# Tuning an antibody Fv against a DUF952 protein, swap by swap

The target is a DUF952 domain-containing protein from Cytophagia.

Target sequence: MIYHIVTPEQWAPFEYAPSYKSETFDTETFIHCSTQTQIAGVLERYYGGTANLLLMHIDESRLTSPLLYEPAPNGTELFPHVYGPINSEAIVELGWLKKEGKIL

Starting Fv: VH: EVQLVQSGAEVKKPGSSVKVSCKASGGTFKNFIISWVRQAPGQGLEWMGVIVLINDVINYAQKFQGRVTITADESTSTAYMELSSLRSEDTAVYYCARRDISKSDPLKDYWGQGTLVTVSS VL: NFMLTQPHSVSESPGKTVTISCTRSSGNIGSNFVQWYQQRPGSAPTTVIYENDKRPSGVPDRFSGSIDSSSNSASLTISGLKTEDEADYYCQSYDLSSRSPVFGGGTKLTVL

Modelled complex:
Amino acid sequence: MIYHIVTPEQWAPFEYAPSYKSETFDTETFIHCSTQTQIAGVLERYYGGTANLLLMHIDESRLTSPLLYEPAPNGTELFPHVYGPINSEAIVELGWLKKEGKIL
Amino acid sequence: EVQLVQSGAEVKKPGSSVKVSCKASGGTFKNFIISWVRQAPGQGLEWMGVIVLINDVINYAQKFQGRVTITADESTSTAYMELSSLRSEDTAVYYCARRDISKSDPLKDYWGQGTLVTVSS
Amino acid sequence: NFMLTQPHSVSESPGKTVTISCTRSSGNIGSNFVQWYQQRPGSAPTTVIYENDKRPSGVPDRFSGSIDSSSNSASLTISGLKTEDEADYYCQSYDLSSRSPVFGGGTKLTVL
Repeated sequence: MIYHIVTPEQWAPFEYAPSYKSETFDTETFIHCSTQTQIAGVLERYYGGTANLLLMHIDESRLTSPLLYEPAPNGTELFPHVYGPINSEAIVELGWLKKEGKIL
Repeated sequence: EVQLVQSGAEVKKPGSSVKVSCKASGGTFKNFIISWVRQAPGQGLEWMGVIVLINDVINYAQKFQGRVTITADESTSTAYMELSSLRSEDTAVYYCARRDISKSDPLKDYWGQGTLVTVSS
Repeated sequence: NFMLTQPHSVSESPGKTVTISCTRSSGNIGSNFVQWYQQRPGSAPTTVIYENDKRPSGVPDRFSGSIDSSSNSASLTISGLKTEDEADYYCQSYDLSSRSPVFGGGTKLTVL
């Protein structure tokens, strides 16, 4: 299981779509994902000022795009990167990660 | 001001088609997600399909696949739902509903007034 | 592919509290957001709860929503009932596998 953090606004256009693309996909060519243990660190580094966040649960065995584990800049920690759209069949759950500033 | 104004009631014969319009105001049309939902007399809500304007995604309920066509015209800020091969069971009030993906509450729907379509001989 | 089951009708007196249930037949109720719509006779539906428990602006705080994973259900609770609350109420969730919303069958609320 890998995870992707989105805002409700970022998710809404893809709710009915056969696949999902992140806002940075067209410039980076991959979608940033996290393992379960990486979620807390990503929240702290990148989402401290964001009040509402959803957590997308992705079954990696159902992905149709390549999955690579690659280091972040200046780091040794490997993060899951999906090189292509995330097909909707791989998205098995969507729920609150942070709601009105409160981590859930 | 958010408004969804639908076309007027229609009486149709079995085997014909109906095209209902939904003119949306109060935002940027490209940012709208427009769903079509119908309600037969005394019955519940039944989702028919959706159009997502920003990425041109269209999805139809399986029950209506092959009979329903959802389109939009950005120049008039109007969505359309066409249902073909009408039967008496298609007698219902047809609603459009919209969400605006640019807003802080993107899951909140606003509904049109409804369009009664009566299918009778 | 799942269904949402609601009681066909509920009734209660003004000033009292009513809870309308919405039970999911398969999968987890918490996997997707639940919305609640109010439909007064002759009117279009309006949103009274979205994202499980959030109220739109203009909806009184006596309307509340909740999720219960143990019973696999969502609930709409209306406290301090008023005669204007007499309406049909629909829950709605989303089926990720079919990429479509699922509506409950609706509950007619009568305020005596």

Every structure and binding effect here is computed rather than measured. Numbering is sequential along each chain, without an antibody numbering scheme. Binder residues are marked VH or VL, and all others belong to the target.

The starting design gathers around target Y16, a loop residue met by VH I33, VH W47, VH V50, VH V52 and VH V57, along with VL Y94 and VL R99. Beside it, target E15 forms a salt bridge with VH R99. VL also reaches the target strand running from V92 to W96: VL S31 makes a backbone hydrogen bond with L94, VL L96 lies against I91, V92 and E93, and VL F33 rests on L54 and W96. Farther along, VL D53 pairs with target K99.

Each round alters the best design so far, the incumbent, and is judged against it.

## Round 1: VL P101E

Once VL P101E is in the sequence, predicted affinity is much higher. The CDR-L3 proline only grazes target Y16, whereas glutamate lies against it and forms a hydrogen bond. Elsewhere, VH S104 gains contact with target P8 and E9, and VL K54 loses its packing against target K99. A carboxylate is a good partner for a tyrosine hydroxyl, though its charge and size probably matter beyond the bond itself. This variant becomes the incumbent.

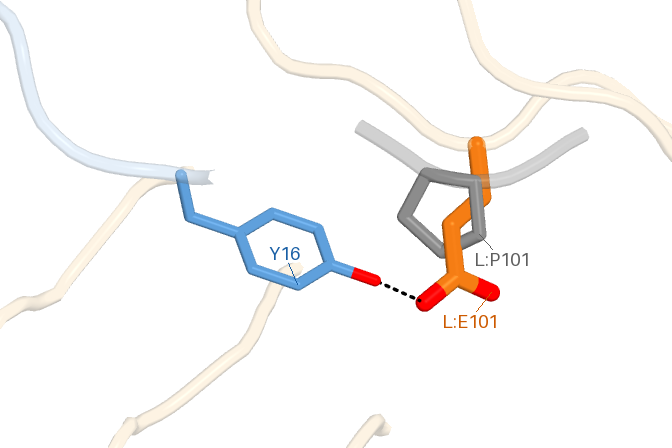
VL P101E beside target Y16, with the old side chain gray, the new one orange and the target blue. Each close-up shows one of several predicted models, with close polar atoms joined by dashes; a bond that most other predictions lack is treated as absent in the text.

## Round 2: VH S104G/VL N32Y

Binding-wise, the VH S104G/VL N32Y variant is predicted to be improved. In CDR-H3, glycine gives up the serine's hydrogen bond to the target E9 backbone and most of its contact with P8 and E9. In CDR-L1, an asparagine that hardly reaches target L94 becomes a tyrosine that leans on E15 and L94 and hydrogen-bonds to W11 and E15. The ring's longer reach is a plausible benefit, but neither swap is tested alone. Both carry forward.

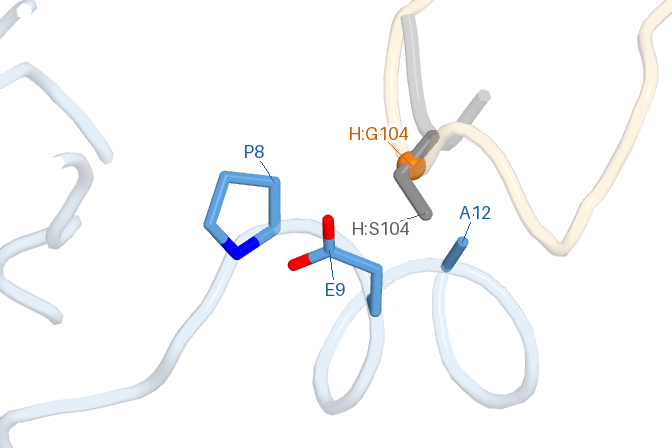
VH S104G with target P8, E9 and A12.

## Round 3: VL L96A

As for VL L96A, the binder ends up binding far worse in the prediction. The CDR-L3 leucine rests on target V92 and E93. The alanine variant cannot be placed reliably on the target, so its contacts are unknown, but a methyl group is probably too small to cover that surface. The incumbent stays.

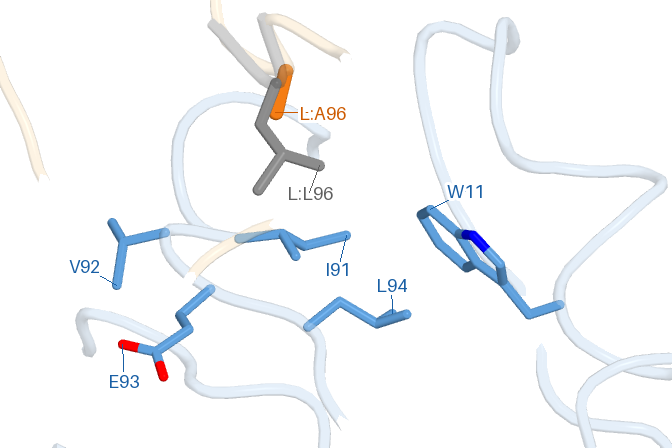
VL L96A overlaid on the incumbent's pose, with target W11, I91, V92, E93 and L94.

## Round 4: VL Y94M

Next to the incumbent, the VL Y94M variant is predicted to bind the target better. This CDR-L3 position keeps its packing against target E15 and Y16 but loses a hydrogen bond to the E15 backbone. The contacts alone do not explain the gain, though flexible methionine may fit more easily than a rigid ring. The swap is kept.

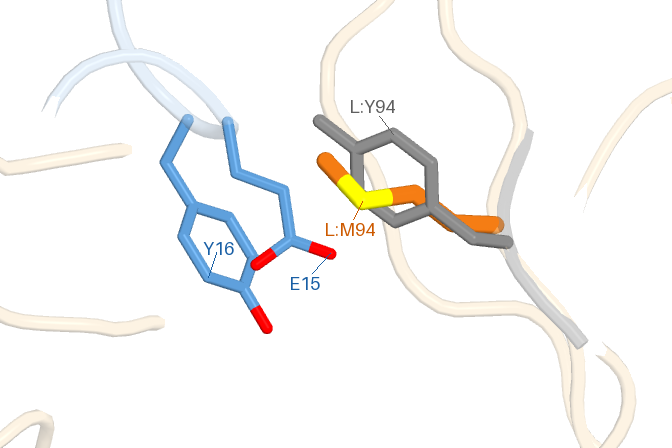
VL Y94M with target E15 and Y16.

## Round 5: VH I101F/VL F33W

Carrying VH I101F/VL F33W, the binder is expected to attach far less firmly. In the incumbent, VH I101 in CDR-H3 meets the target helix at A12 and P13, while VL F33 in CDR-L1 covers L54 and W96. The variant yields no trustworthy bound structure. Both swaps add bulk, so crowding is plausible, but either could be responsible. Neither is kept.

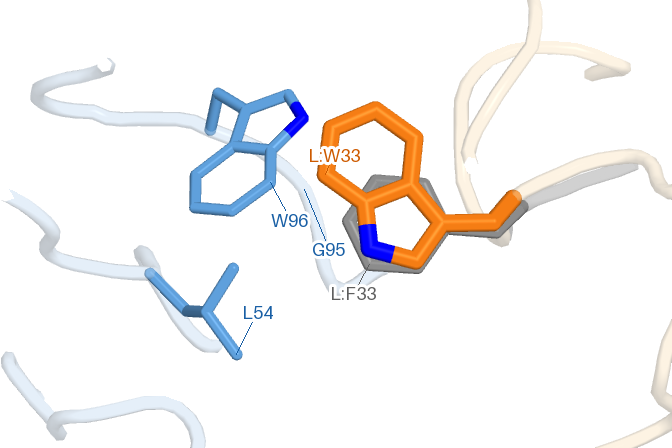
VL F33W overlaid on the incumbent's pose, with target L54, G95 and W96.

## Round 6: VL E51V/VL L96I

VL E51V/VL L96I is a predicted loss for binding. The CDR-L2 valine retains contact with target W96 and adds a backbone hydrogen bond to it, while the isoleucine touches target I91 instead of E93. VH N59 and VH P106 gain contacts, but VH R99 and VL R99 both lose their hydrogen bonds to target Y16. Those losses may outweigh the gains, although the two swaps cannot be separated. The incumbent stays.

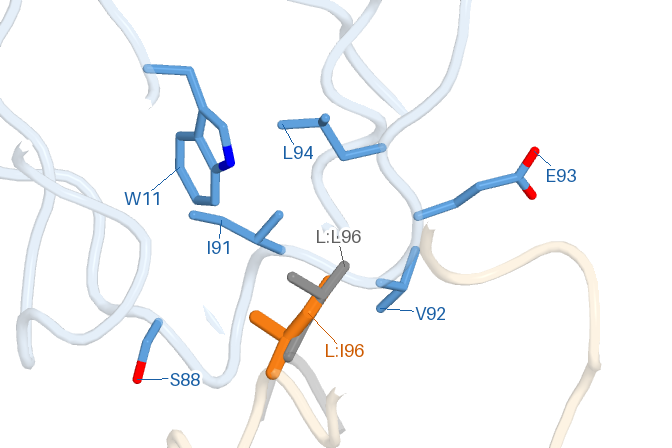
VL L96I with target W11, S88, I91, V92, E93 and L94.

## Round 7: VL S97R

Once VL S97R is in the sequence, computed affinity is essentially unchanged. This CDR-L3 position keeps its backbone hydrogen bond to target S88, and VH W47 gains contact with Y16. Arginine also reaches target E89 but brings its positive charge near target R62, so benefit and repulsion may cancel. Serine stays.

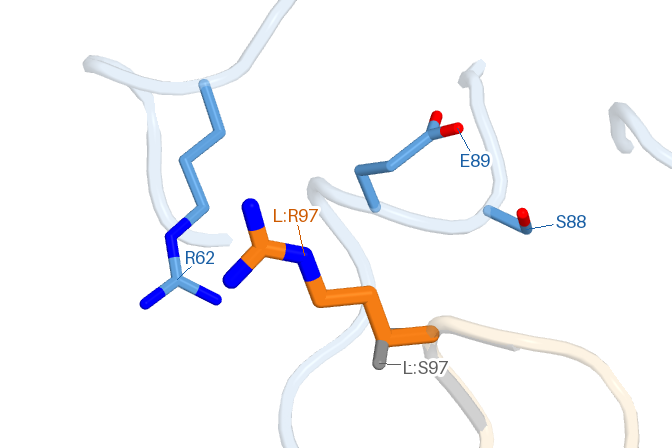
VL S97R with target R62, S88 and E89.

## Round 8: VL L96K

Binding-wise, the VL L96K variant is impaired in the model. Lysine meets target W11 and I91 where leucine meets E93, and VH W47 gains contact with Y16. No salt bridge forms with the acidic E93. Together with the alanine result, this suggests that the site prefers leucine's nonpolar bulk and shape. The swap is dropped.

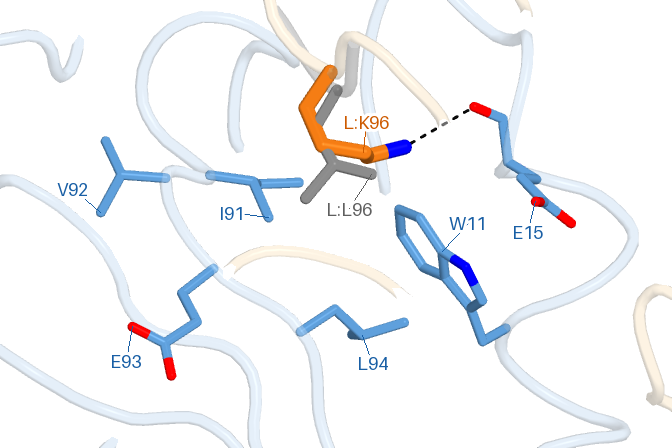
VL L96K with target W11, E15, I91, V92, E93 and L94.

## Round 9: VH I33G/VL K54E

As for VH I33G/VL K54E, the binder is predicted to bind about as well as before. Glycine removes a CDR-H1 contact with target Y16. In CDR-L2, a lysine that skims target W96, K99 and E100 becomes a glutamate that forms a salt bridge with K99 but sits near the like-charged E100. Contacts elsewhere both appear and vanish, so opposing effects may be balancing out. The incumbent stays.

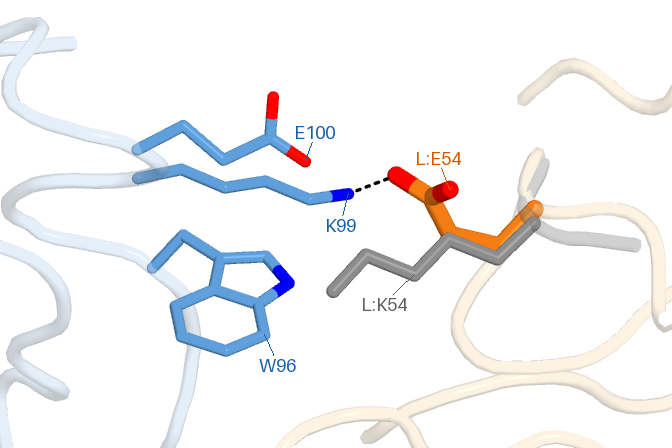
VL K54E with target W96, K99 and E100.

## Round 10: VL S31N

Next to the incumbent, the VL S31N variant binds about equally well in the model. Both CDR-L1 residues touch target E93 and bond backbone to backbone with L94. That bond needs no side-chain atoms, which probably explains the tolerance. Serine is retained.

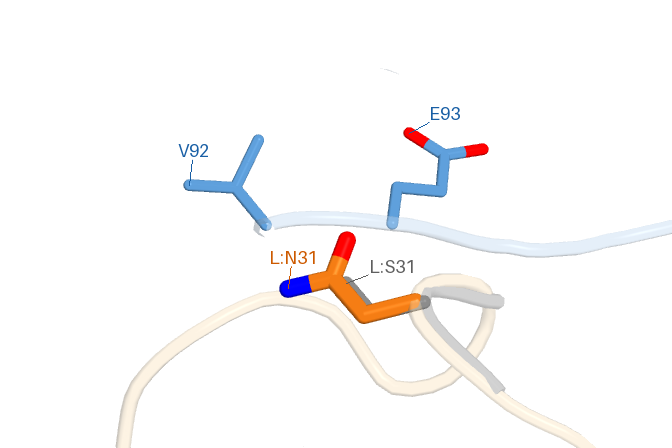
VL S31N with target V92 and E93.

## Round 11: VH I101L

Carrying VH I101L, the binder is expected to attach with roughly equal firmness. Leucine covers target A12 and P13 just as isoleucine does, suggesting that this small nonpolar patch accepts either branching pattern. The incumbent keeps isoleucine.

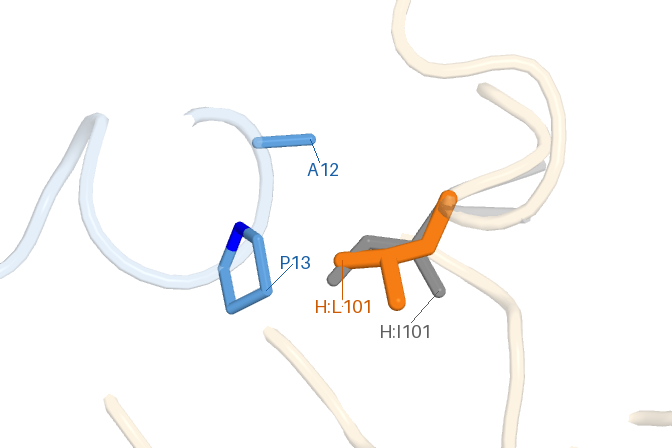
VH I101L with target A12 and P13.

## Round 12: VL R99Y

VL R99Y is a large predicted loss for binding. The CDR-L3 arginine stretches across target Y16, A17, P18 and S88, hydrogen-bonding to S88 and the Y16 backbone. With tyrosine, no dependable placement emerges. A stiff ring probably cannot reproduce arginine's flexible reach and multiple hydrogen-bond donors. Arginine stays.

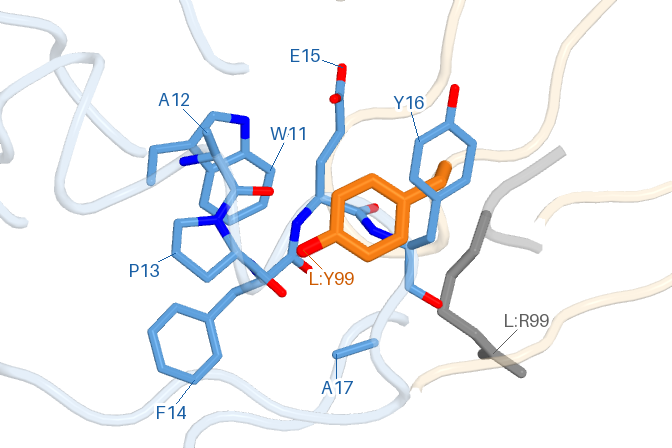
VL R99Y overlaid on the incumbent's pose, with target W11 through A17.

## Round 13: VL F33K

Once VL F33K is in the sequence, predicted affinity is lower. Phenylalanine's contacts with target L54 and W96 disappear, and lysine merely brushes E15. VL E51 also loses its hold on W96. A slender, charged side chain seems a poor cover for this hydrophobic patch, and the swap is dropped.

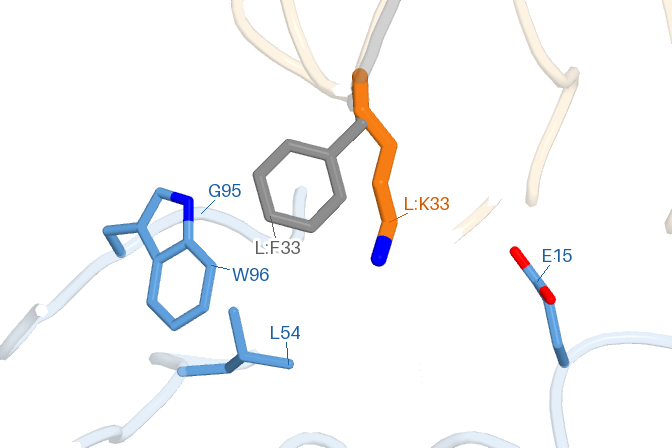
VL F33K with target E15, L54, G95 and W96.

## Round 14: VL R99L

Binding-wise, the VL R99L variant is predicted to be severely impaired. Its bound arrangement is too uncertain to read, but a leucine side chain cannot donate hydrogen bonds to target Y16 or S88. Since tyrosine also fares badly, packing alone seems insufficient here. The incumbent stays.

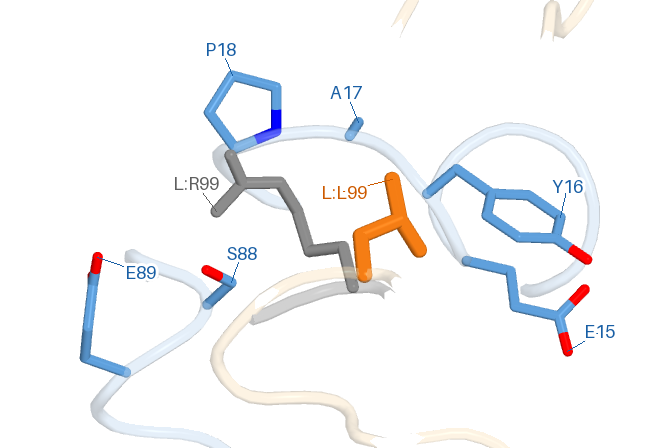
VL R99L overlaid on the incumbent's pose, with target E15, Y16, A17, P18, S88 and E89.

## Round 15: VL E101Y

As for VL E101Y, the binder ends up with far weaker predicted binding. Like glutamate, tyrosine touches and hydrogen-bonds to target Y16, and VH I33, VH W47 and VH V52 even gain contacts. However, VH R99 loses its hydrogen bond to Y16. The contacts do not fully explain so large a drop, but the smaller, charged glutamate may help organize this polar cluster. Glutamate stays.

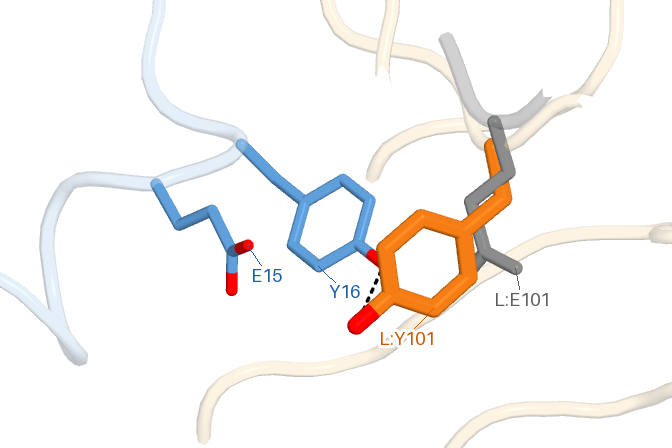
VL E101Y with target E15 and Y16.

## What this target wants

The best design carries VH S104G/VL N32Y/VL Y94M/VL P101E and is predicted to bind far better than the start, with a confidently modelled interface.

Final Fv: VH: EVQLVQSGAEVKKPGSSVKVSCKASGGTFKNFIISWVRQAPGQGLEWMGVIVLINDVINYAQKFQGRVTITADESTSTAYMELSSLRSEDTAVYYCARRDISKGDPLKDYWGQGTLVTVSS VL: NFMLTQPHSVSESPGKTVTISCTRSSGNIGSYFVQWYQQRPGSAPTTVIYENDKRPSGVPDRFSGSIDSSSNSASLTISGLKTEDEADYYCQSMDLSSRSEVFGGGTKLTVL

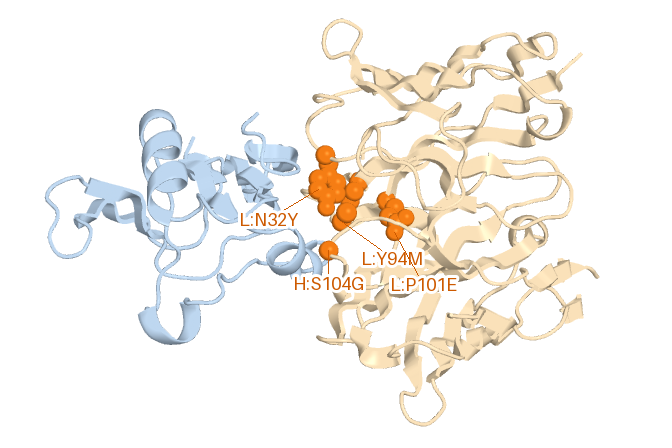
The whole final complex, with the target pale blue, the binder pale orange and the side chains that differ from the start as orange spheres.

The predictions favor an interface centered on target E15 and Y16. Nonpolar VH side chains and VL M94 surround Y16, while VL E101 and VH R99 hydrogen-bond to it. VH R99 also pairs with E15, and VL R99 links the Y16 backbone to S88. VL Y32, favored in combination with VH G104, spans W11, E15 and L94. Along the target strand, the preferred side chains are phenylalanine at VL 33 and leucine at VL 96.

There is some latitude at VL 31, VL 97 and VH 101, where the single swaps leave predicted binding about the same. The predictions argue against replacing VL R99 with tyrosine or leucine, putting tyrosine at VL 101, shrinking VL L96, placing lysine at VL 33 or VL 96, and enlarging VH I101 and VL F33 together.